An arginine flanked by a tyrosine and a leucine marked the centre of this site, on an anti-sigma factor antagonist from an unclassified Lentisphaerota bacterium. The binder was an antibody Fv. All structures and binding effects described here came from computation rather than measurement.

Target sequence: MSFQSKNMIQVSKRLDASNVGEFKTESLSSLKNEKKGIIINFSETTFLDSAGLGALVSILKMAAQSDNKKIALASLSKQVRQIFELTKLYRLFDIFDTVEEAQAFLEK

Starting binder: VH: EVQLVQSGAEVKKPGSSVKVSCKASGYISDYAIINWVRQAPGQGLEWMGEIIKKWGSPFYAQKFQGRVTITADKSTSTAYMELSSLRSEDTAVYYCARGRRPSSSRSGFGYWGQGTTVTVSS VL: DIQMTQSPSSLSASVGDRVTITCRISENSFLGLAWYQQKPGKAPKLLIYATSNLADGVPSRFSGSGSGTDFTLTISSLQPEDFATYYCQHLFIDAETFGQGTKLEIK

This is the structural model for those sequences.
């Protein structure tokens, strides 16, 4: 069990139709409550499908509508990175190697 | 502050190639996306493609696919755009540009190079 | 084909006027638009990002608004230094696209 700050969402091994509802609910609640934005941590994640990608896009849209709050994606595995490359979604998101870099980005 | 400094003007013959450089003179994130945009005389802005410094993965506008090559050299903080099989229609000012934020273009292009004039004439 | 249409393509106005430039895109935008000012011989300058956010150092007389497919840039009281060409820009998932430009001329 990792310690979770209020502005960081830890994604499990998979982000897909089986857990996307809970992920979206948690992320939107955190986004609403966090003034500077949120971090989505992919450090444990090895699988991401179209449902997961759709949820990420929905959260990005809400952040843009909520005083343009920031969303930072951190610690993408090679598998998740390849999905972002294939789909071109890297063009939409701020992506960082580490949570520390993502946090620094939010604090600006 | 970030400054993007481009290589100097070039005069080229039809059928040849040109390679334009874009060097960052301040901090630039490894996740930065460097974009290339051109503008023919009296015309609008035309996006050519981009590259993520960290991944080295270029992405090209369909119009330029097959003629453009975009690369980056992490050790020198320099990106390159090479356009081959030049035609008179390729006469333009070529810009490099980077977003305000490290990796996302949703923040608009906040940093622009000074432009490189490429003239293609026989 | 992803298209961006700016209107008007050119506009004459006087110092002190309120000016509105519009940009329509071919699909719904959830990222919003950026707006640029370009003077002859110079690189474009970012004015507005994510539809309504003023870039650093841009005067408050510039504002942006819009949603979905229709977006506007407004200059509330035109100044002499505002005569330039203006471009909108949108990130599409598979392309960057600029509008055709709007040339703003004095009188």
């Amino acid at each position: 069990m990792s310690f979770q700050s209020k502005n960081m969402i830890q994604v499990s091994k998979r982000l897909d139709a089986s857990n996307v509802g809970e992920f979206k609910t948690e992320s939107l609640s955190s986004l609403k409550n966090e003034k500077k934005g949120i971090i989505i941590n992919f450090s444990e994640t090895t699988f991401l499908d179209s449902a997961g990608l759709g949820a990420l896009v929905s959260i990005l849209k809400m952040a843009a509508q909520s005083d343009n709050k920031k969303i930072a994606l951190a610690s993408l595995s090679k598998q998740v990175r390849q999905i972002f490359e294939l789909t071109k979604l890297y063009r939409l998101f701020d992506i960082f190697d580490t949570v520390e870099e993502a946090q620094a980005f939010l604090e600006k | 502050e970030v400054q993007l400094v481009q290589s100097g003007a070039e005069v080229k013959k039809p059928g040849s190639s040109v390679k334009v450089s874009c060097k960052a003179s301040g901090y630039i994130s490894d996740y930065a996306i460097i974009n290339w945009v051109r503008q023919a005389p009296g015309q609008g802005l035309e996006w050519m493609g981009e590259i993520i410094k960290k991944w080295g993965s270029p992405f090209y506008a369909q119009k330029f696919q097959g003629r453009v090559t975009i690369t980056a050299d992490k050790s020198t903080s320099t990106a390159y755009m090479e356009l081959s099989s030049l035609r008179s229609e390729d006469t333009a000012v070529y810009y490099c540009a980077r977003g305000r934020r490290p990796s996302s273009s949703r923040s608009g292009f906040g940093y622009w190079g000074q432009g490189t004039t490429v003239t293609v004439s026989s | 084909d992803i298209q961006m249409t700016q209107s008007p393509s050119s506009l004459s106005a006087s110092v002190g006027d309120r000016v509105t430039i519009t940009c329509r895109i071919s699909e719904n935008s959830f990222l919003g638009l950026a707006w640029y000012q370009q003077k002859p011989g110079k690189a474009p300058k970012l004015l507005i990002y994510a539809t309504s956010n003023l870039a650093d150092g841009v005067p408050s007389r510039f504002s942006g608004s819009g949603s979905g497919t229709d977006f506007t840039l407004t200059i509330s009281s035109l100044q002499p230094e505002d005569f330039a060409t203006y471009y909108c820009q949108h990130l599409f998932i598979d392309a960057e696209t600029f509008g055709q430009g709007t040339k703003l001329e004095i009188k």

Binder residues carry H: or L: for the heavy or light chain, and target residues have no prefix. Numbering is sequential along each chain, not by an antibody scheme.

Initially, that arginine, Arg91, formed salt bridges with H:Glu50 and L:Glu96. The heavy chain covered Tyr90 and the stretch from Asp94 to Asp97, while the light chain lay against Val57, Leu60 and Leu92. Each design was built on the current lead, at first the starting binder, and compared with it.

## Design 1: Four positions in three loops

Predicted binding after replacing H:tyrosine 31 with asparagine, H:serine 105 with isoleucine, L:leucine 91 with asparagine and L:alanine 95 with proline was essentially unchanged. H:Asn31 gave up the tyrosine's packing on Ile95, Phe96 and Asp97, and L:Asn91 lost hold of Arg91 and Leu92. H:Ile105 gained packing and a backbone hydrogen bond with Arg91, while L:Pro95 remained peripheral. Gains and losses may have cancelled, and nothing was carried forward.

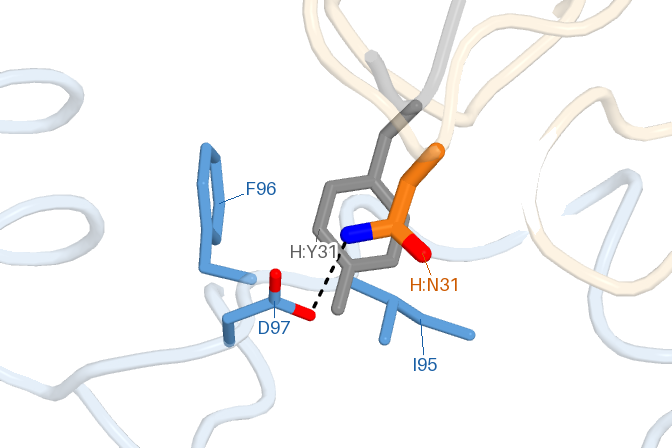
H:tyrosine 31 to asparagine beside Ile95, Phe96 and Asp97, with the old side chain gray, the new one orange and target residues blue. These views use one predicted model apiece and draw its polar contacts as dashes; only those that persist from model to model count as bonds in the text.

## Design 2: An isomer in CDR-H1

H:isoleucine 33 to leucine rendered the binder neither more nor less potent in the prediction. Leucine packed against Tyr90, which isoleucine had only grazed, but H:Tyr31 lost its hydrogen bonds to Asp97, perhaps an even trade. The lead stood.

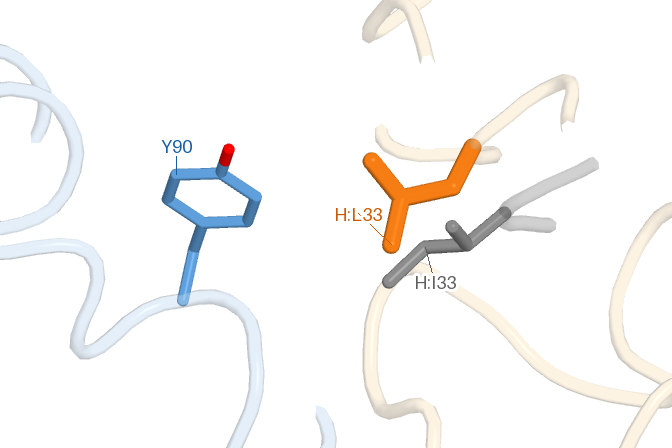
H:isoleucine 33 to leucine beside Tyr90.

## Design 3: Both chains and the framework

The predicted effect of H:tryptophan 55 to tyrosine, H:serine 104 to aspartate, L:tyrosine 49 to histidine and L:glutamate 96 to proline was severely detrimental, and the design was dropped. No reliable binding geometry emerged, so new contacts could not be read. The tryptophan had covered Arg81, Glu85, Tyr90 and Ile95, and the serine's backbone had bonded to Asp94, where an added carboxylate might be repelled. No single cause could be identified.

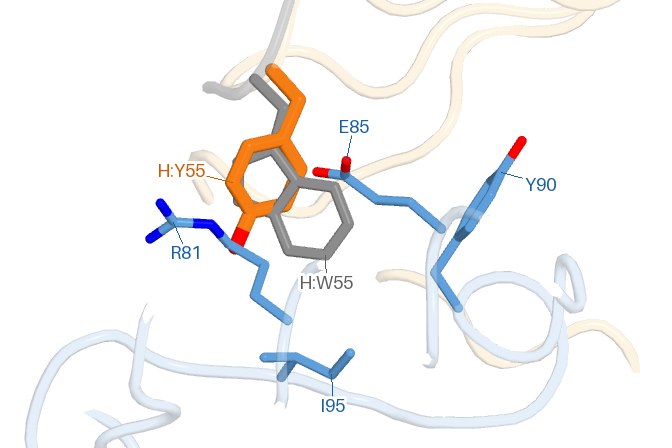
H:tryptophan 55 to tyrosine, with Arg81, Glu85, Tyr90 and Ile95.

## Design 4: Around the rim

Consider H:serine 57 to asparagine, H:proline 102 to threonine, L:phenylalanine 30 to asparagine and L:tyrosine 49 to arginine, which together left predicted binding much as it was. The H:Ser57 hydrogen bond to Glu85 and the proline's packing on Phe105 faded. L:Asn30 kept Lys61 but lost Val57 and Leu92, and L:49 stayed marginal. The contacts did not explain this tolerance, and the lead remained.

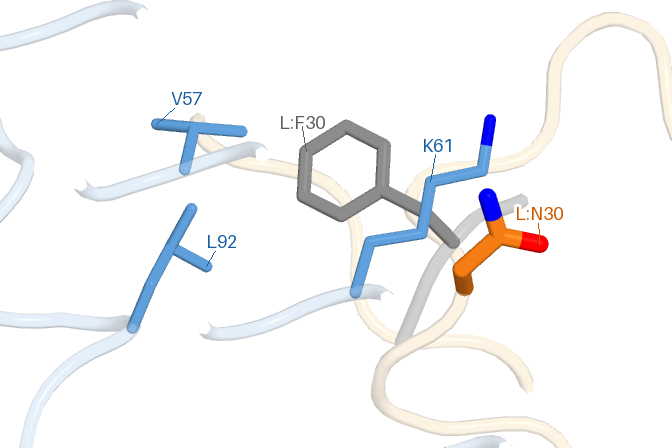
L:phenylalanine 30 to asparagine near Val57, Lys61 and Leu92.

## Design 5: A cation in CDR-H1

With H:tyrosine 31 to lysine, the binder's modelled hold on the target was about the same. Lysine abandoned Ile95, Phe96 and the hydrogen bonds to Asp97, but packed on Asp97 and formed a salt bridge with Glu101. At this acidic edge, charge pairing apparently substituted for aromatic packing. The replacement was not kept.

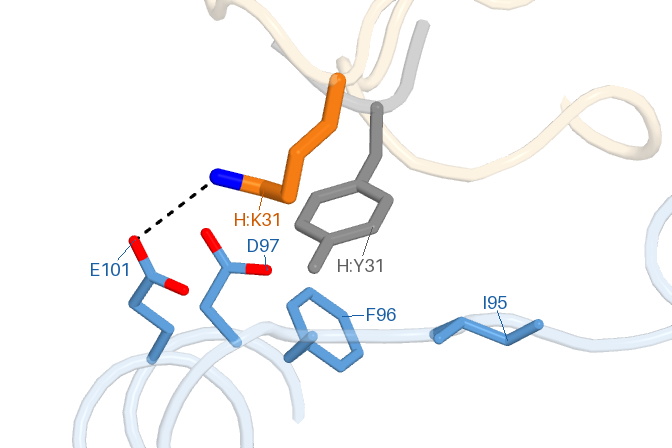
H:tyrosine 31 to lysine near Ile95, Phe96, Asp97 and Glu101.

## Design 6: Charges and CDR-H3

The combination of H:tyrosine 31 to arginine, H:proline 102 to asparagine, H:serine 104 to isoleucine and L:leucine 91 to glutamate was a loss for predicted binding, and was discarded. New salt bridges joined H:Arg31 to Asp97 and Glu101, and L:Glu91 to Arg91. However, H:102 left Phe105, H:Ile104 traded a backbone hydrogen bond to Asp94 for packing, and H:Arg101 lost its salt bridge to Asp94. The new ion pairs may not have repaid the disturbance around that aspartate.

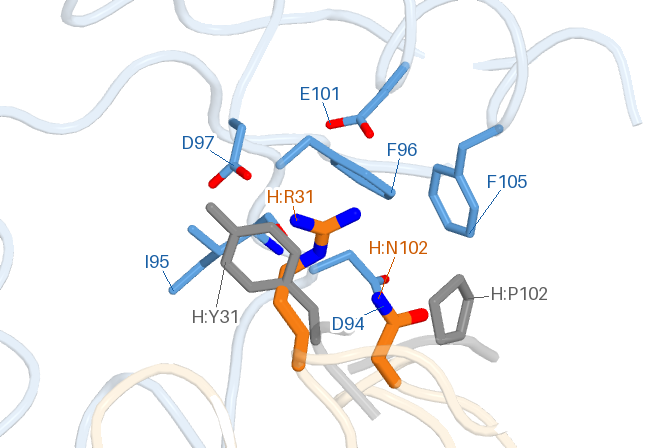
H:tyrosine 31 to arginine and H:proline 102 to asparagine, with Asp94 to Asp97, Glu101 and Phe105.

## Design 7: Two positions in CDR-L3

Predicted binding after L:phenylalanine 92 to tryptophan and L:glutamate 96 to leucine was greatly improved, making this the current lead. Tryptophan preserved the backbone hydrogen bond to Arg91, whereas leucine surrendered the salt bridge and scarcely reached it. Elsewhere, H:Trp55 gained Leu76 and the H:Ser103 backbone bonded to Asp94. With H:Glu50 already serving Arg91, a second carboxylate may have cost more to strip of water than it returned, although neither replacement was tested alone.

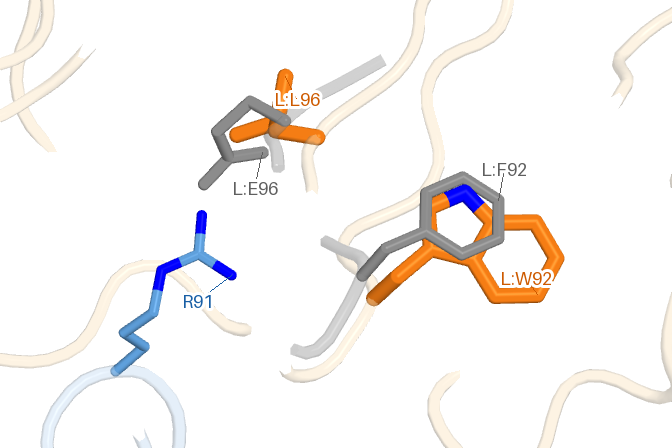
L:phenylalanine 92 to tryptophan and L:glutamate 96 to leucine around Arg91.

## Design 8: Aromatics in the heavy chain

Together, H:tryptophan 55 to tyrosine, H:serine 103 to phenylalanine, H:serine 104 to tyrosine and H:arginine 106 to phenylalanine rendered the binder far less potent in the prediction. H:Tyr55 retained only Arg81 from a broad patch that included Leu76, Phe84 and Tyr90. The serines' network with Phe93, Asp94 and Ile95 shrank to one backbone hydrogen bond, and H:Phe106 found no stable partner. Bulky rings probably could not replace hydroxyls fitted closely against the target. The lead stood.

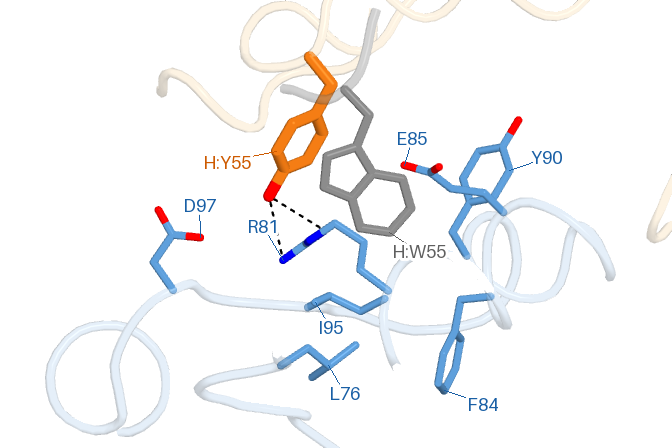
H:tryptophan 55 to tyrosine, with Leu76, Arg81, Phe84, Glu85, Tyr90 and Ile95.

## Design 9: A carboxylate in CDR-L3

The computed effect of L:leucine 91 to glutamate alone was strongly detrimental, and it was rejected. Leucine had packed on Leu92; glutamate lost that contact and only brushed Arg91, without the salt bridge of design 6. Since neutral asparagine had been tolerated among the replacements of design 1, an uncompensated charge beside a hydrophobic surface seemed a likelier cause than lost packing alone.

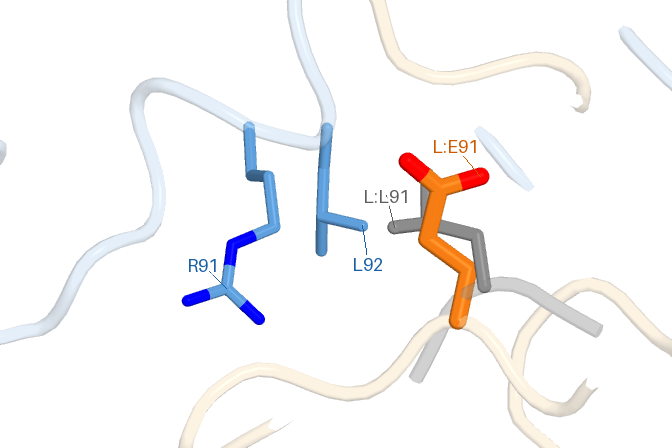
L:leucine 91 to glutamate beside Arg91 and Leu92.

## Design 10: Two positions in CDR-H3

Consider H:arginine 101 to leucine with H:serine 104 to glycine, which worsened predicted binding and was set aside. Leucine packed on Phe105 but forfeited the Asp94 salt bridge. Glycine lost the serine's hydrogen bonds to Asp94 and its packing on Leu92 and Phe93, and neighbouring H:Ser103 lost bonds too. Depriving Asp94 of polar partners was the probable cost.

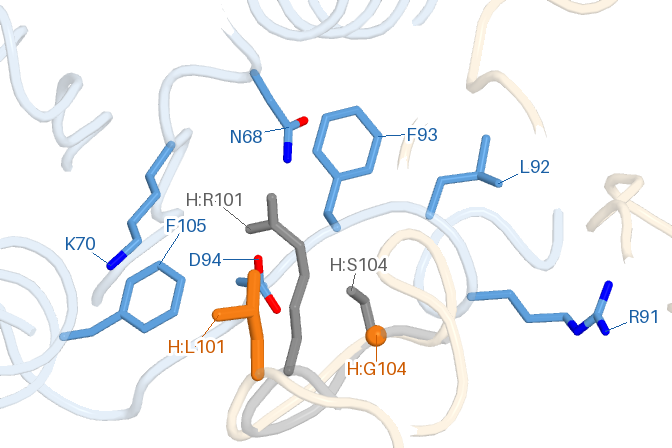
H:serine 104 to glycine and H:arginine 101 to leucine, with Leu92, Phe93, Asp94 and Phe105.

## Design 11: CDR-H2 and CDR-L1

With H:lysine 54 to arginine, H:phenylalanine 59 to glycine, L:phenylalanine 30 to isoleucine and L:leucine 31 to asparagine, the modelled hold loosened sharply. H:Arg54 kept the Asp97 salt bridge, but H:Gly59 lost packing on Lys88 and Arg91, and the light-chain pair withdrew from Val57, Leu60 and Lys61. Thinning both flanks at once may have been too much. The lead was retained.

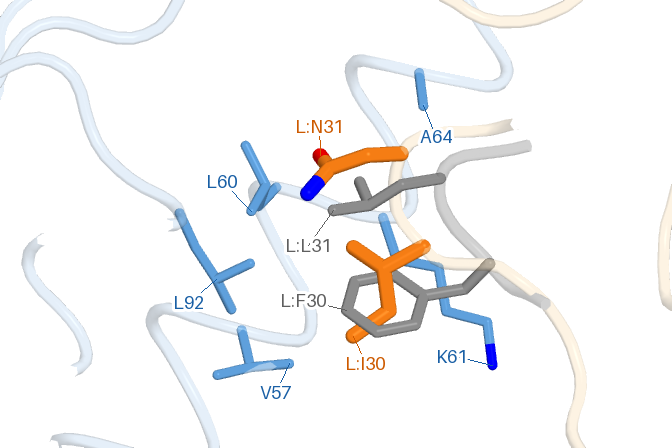
L:phenylalanine 30 to isoleucine and L:leucine 31 to asparagine, facing Val57, Leu60, Lys61, Ala64 and Leu92.

## Design 12: A branched side chain in CDR-H3

H:serine 105 to isoleucine, this time alone, was a gain for predicted binding and became the current lead. The backbone hydrogen bond to Arg91 persisted, and isoleucine added packing against it, as did H:Ile33. H:Arg101 also reached Asn68 and Lys70. An arginine's aliphatic stem offers nonpolar surface, which isoleucine presumably covered better than serine.

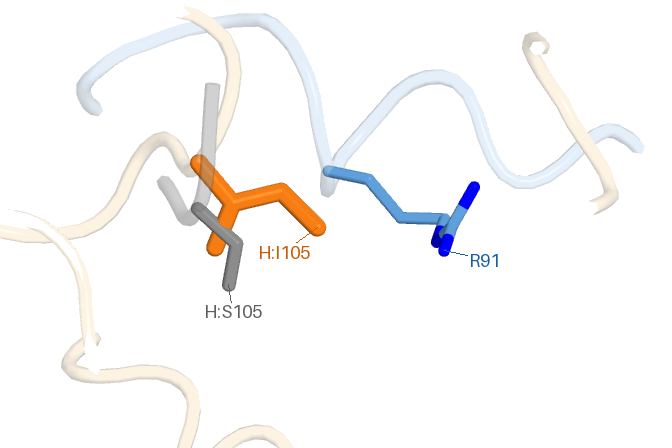
H:serine 105 to isoleucine beside Arg91.

## Design 13: Facing the Leu60 helix

Predicted binding after H:arginine 106 to leucine, H:serine 107 to leucine, L:leucine 31 to serine and L:alanine 50 to tyrosine was improved, and all four entered the current lead. Both heavy-chain positions gave up hydrogen bonds to Asn68, and L:Ser31 released Leu60, Lys61 and Ala64. Instead, H:Leu106 packed on Leu60 and L:Tyr50 on Ala64. Nonpolar cover of this helix seemed to have been redistributed favorably, though no replacement could be credited individually.

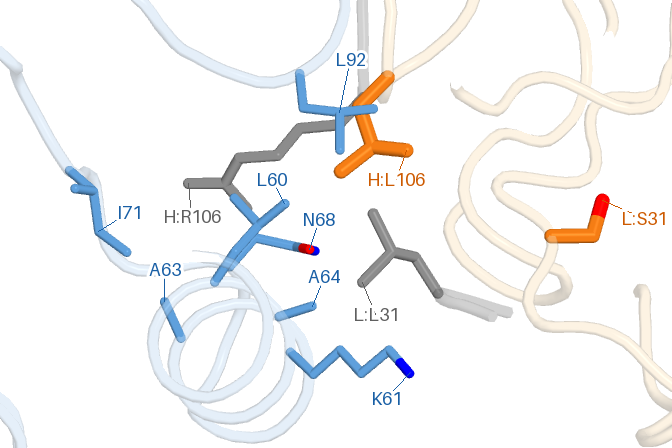
H:arginine 106 to leucine and L:leucine 31 to serine, with Leu60, Lys61, Ala64, Asn68 and Leu92.

## Design 14: An acid in CDR-L3

L:alanine 95 to glutamate rendered the binder neither more nor less potent in the model. Alanine had only skimmed Arg91, and glutamate made no lasting contact with the target. Its charge probably stayed in solvent, and it was not kept.

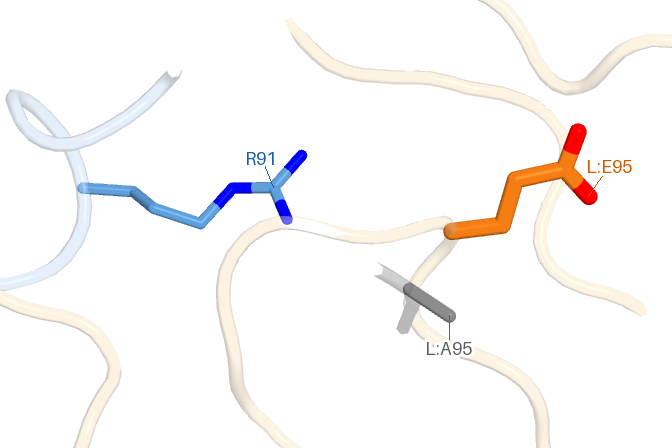
L:alanine 95 to glutamate near Arg91.

## Design 15: Smaller light-chain residues

The predicted effect of L:tyrosine 50 back to alanine with L:isoleucine 93 to valine was neutral, leaving the lead in place. Valine retained the packing on Lys88, Leu89 and Leu92 and the backbone hydrogen bond to Arg91. Alanine lost Ala64, suggesting that the tyrosine was not essential to the gain in design 13.

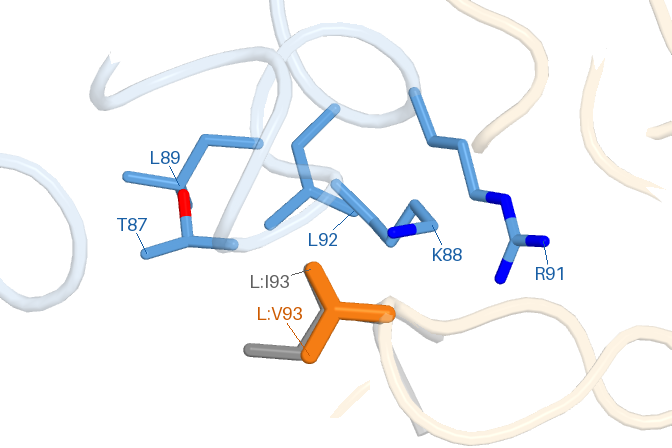
L:isoleucine 93 to valine, with Thr87, Lys88, Leu89, Arg91 and Leu92.

## Design 16: Two positions in CDR-H2

Consider H:serine 57 to histidine with H:phenylalanine 59 to glutamate, which left predicted binding roughly level. Histidine hydrogen-bonded to the backbone of Glu85 and added packing on Tyr90, while glutamate lay against Lys88 as phenylalanine had. These additions may have been offset by L:Trp92 losing its bond to Arg91. Neither replacement was kept.

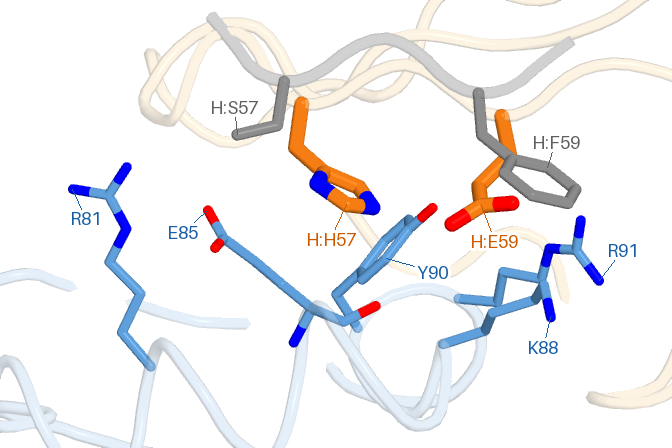
H:phenylalanine 59 to glutamate and H:serine 57 to histidine, with Glu85, Lys88, Tyr90 and Arg91.

## What the predictions favored

The best binder was design 13, which carried the replacements of designs 7 and 12 as well. Its interface was modelled with confidence, and it was predicted to bind far better than the starting antibody.

Final binder: VH: EVQLVQSGAEVKKPGSSVKVSCKASGYISDYAIINWVRQAPGQGLEWMGEIIKKWGSPFYAQKFQGRVTITADKSTSTAYMELSSLRSEDTAVYYCARGRRPSSILLGFGYWGQGTTVTVSS VL: DIQMTQSPSSLSASVGDRVTITCRISENSFSGLAWYQQKPGKAPKLLIYYTSNLADGVPSRFSGSGSGTDFTLTISSLQPEDFATYYCQHLWIDALTFGQGTKLEIK

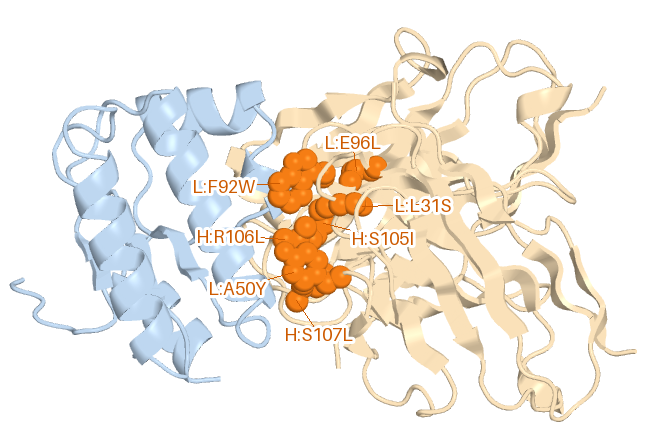
The whole final complex, with the target pale blue, the binder pale orange and side chains differing from the start as orange spheres.

The predictions favored enclosing Arg91 with one carboxylate at H:50, backbone hydrogen bonds from H:105, L:92 and L:93, and nonpolar side chains at H:105 and L:96. Around Asp94 they favored arginine at H:101 and small hydroxyl side chains at H:103 and H:104. Hydrophobic cover came from H:Trp55 over Leu76, Phe84 and Tyr90, and from H:Leu106 and L:Trp92 over Leu60. Positions H:31, H:33, H:57 and L:95 allowed more latitude.

The clearest thing to avoid was glutamate at L:91. Tyrosine at H:55, any replacement of H:Ser104, and stripping the packing at H:59, L:30 and L:31 together also accompanied weaker predicted binding, though always alongside other changes. Extra salt bridges were no dependable route to predicted affinity, and the models instead favored close nonpolar packing around a few well-placed polar bonds.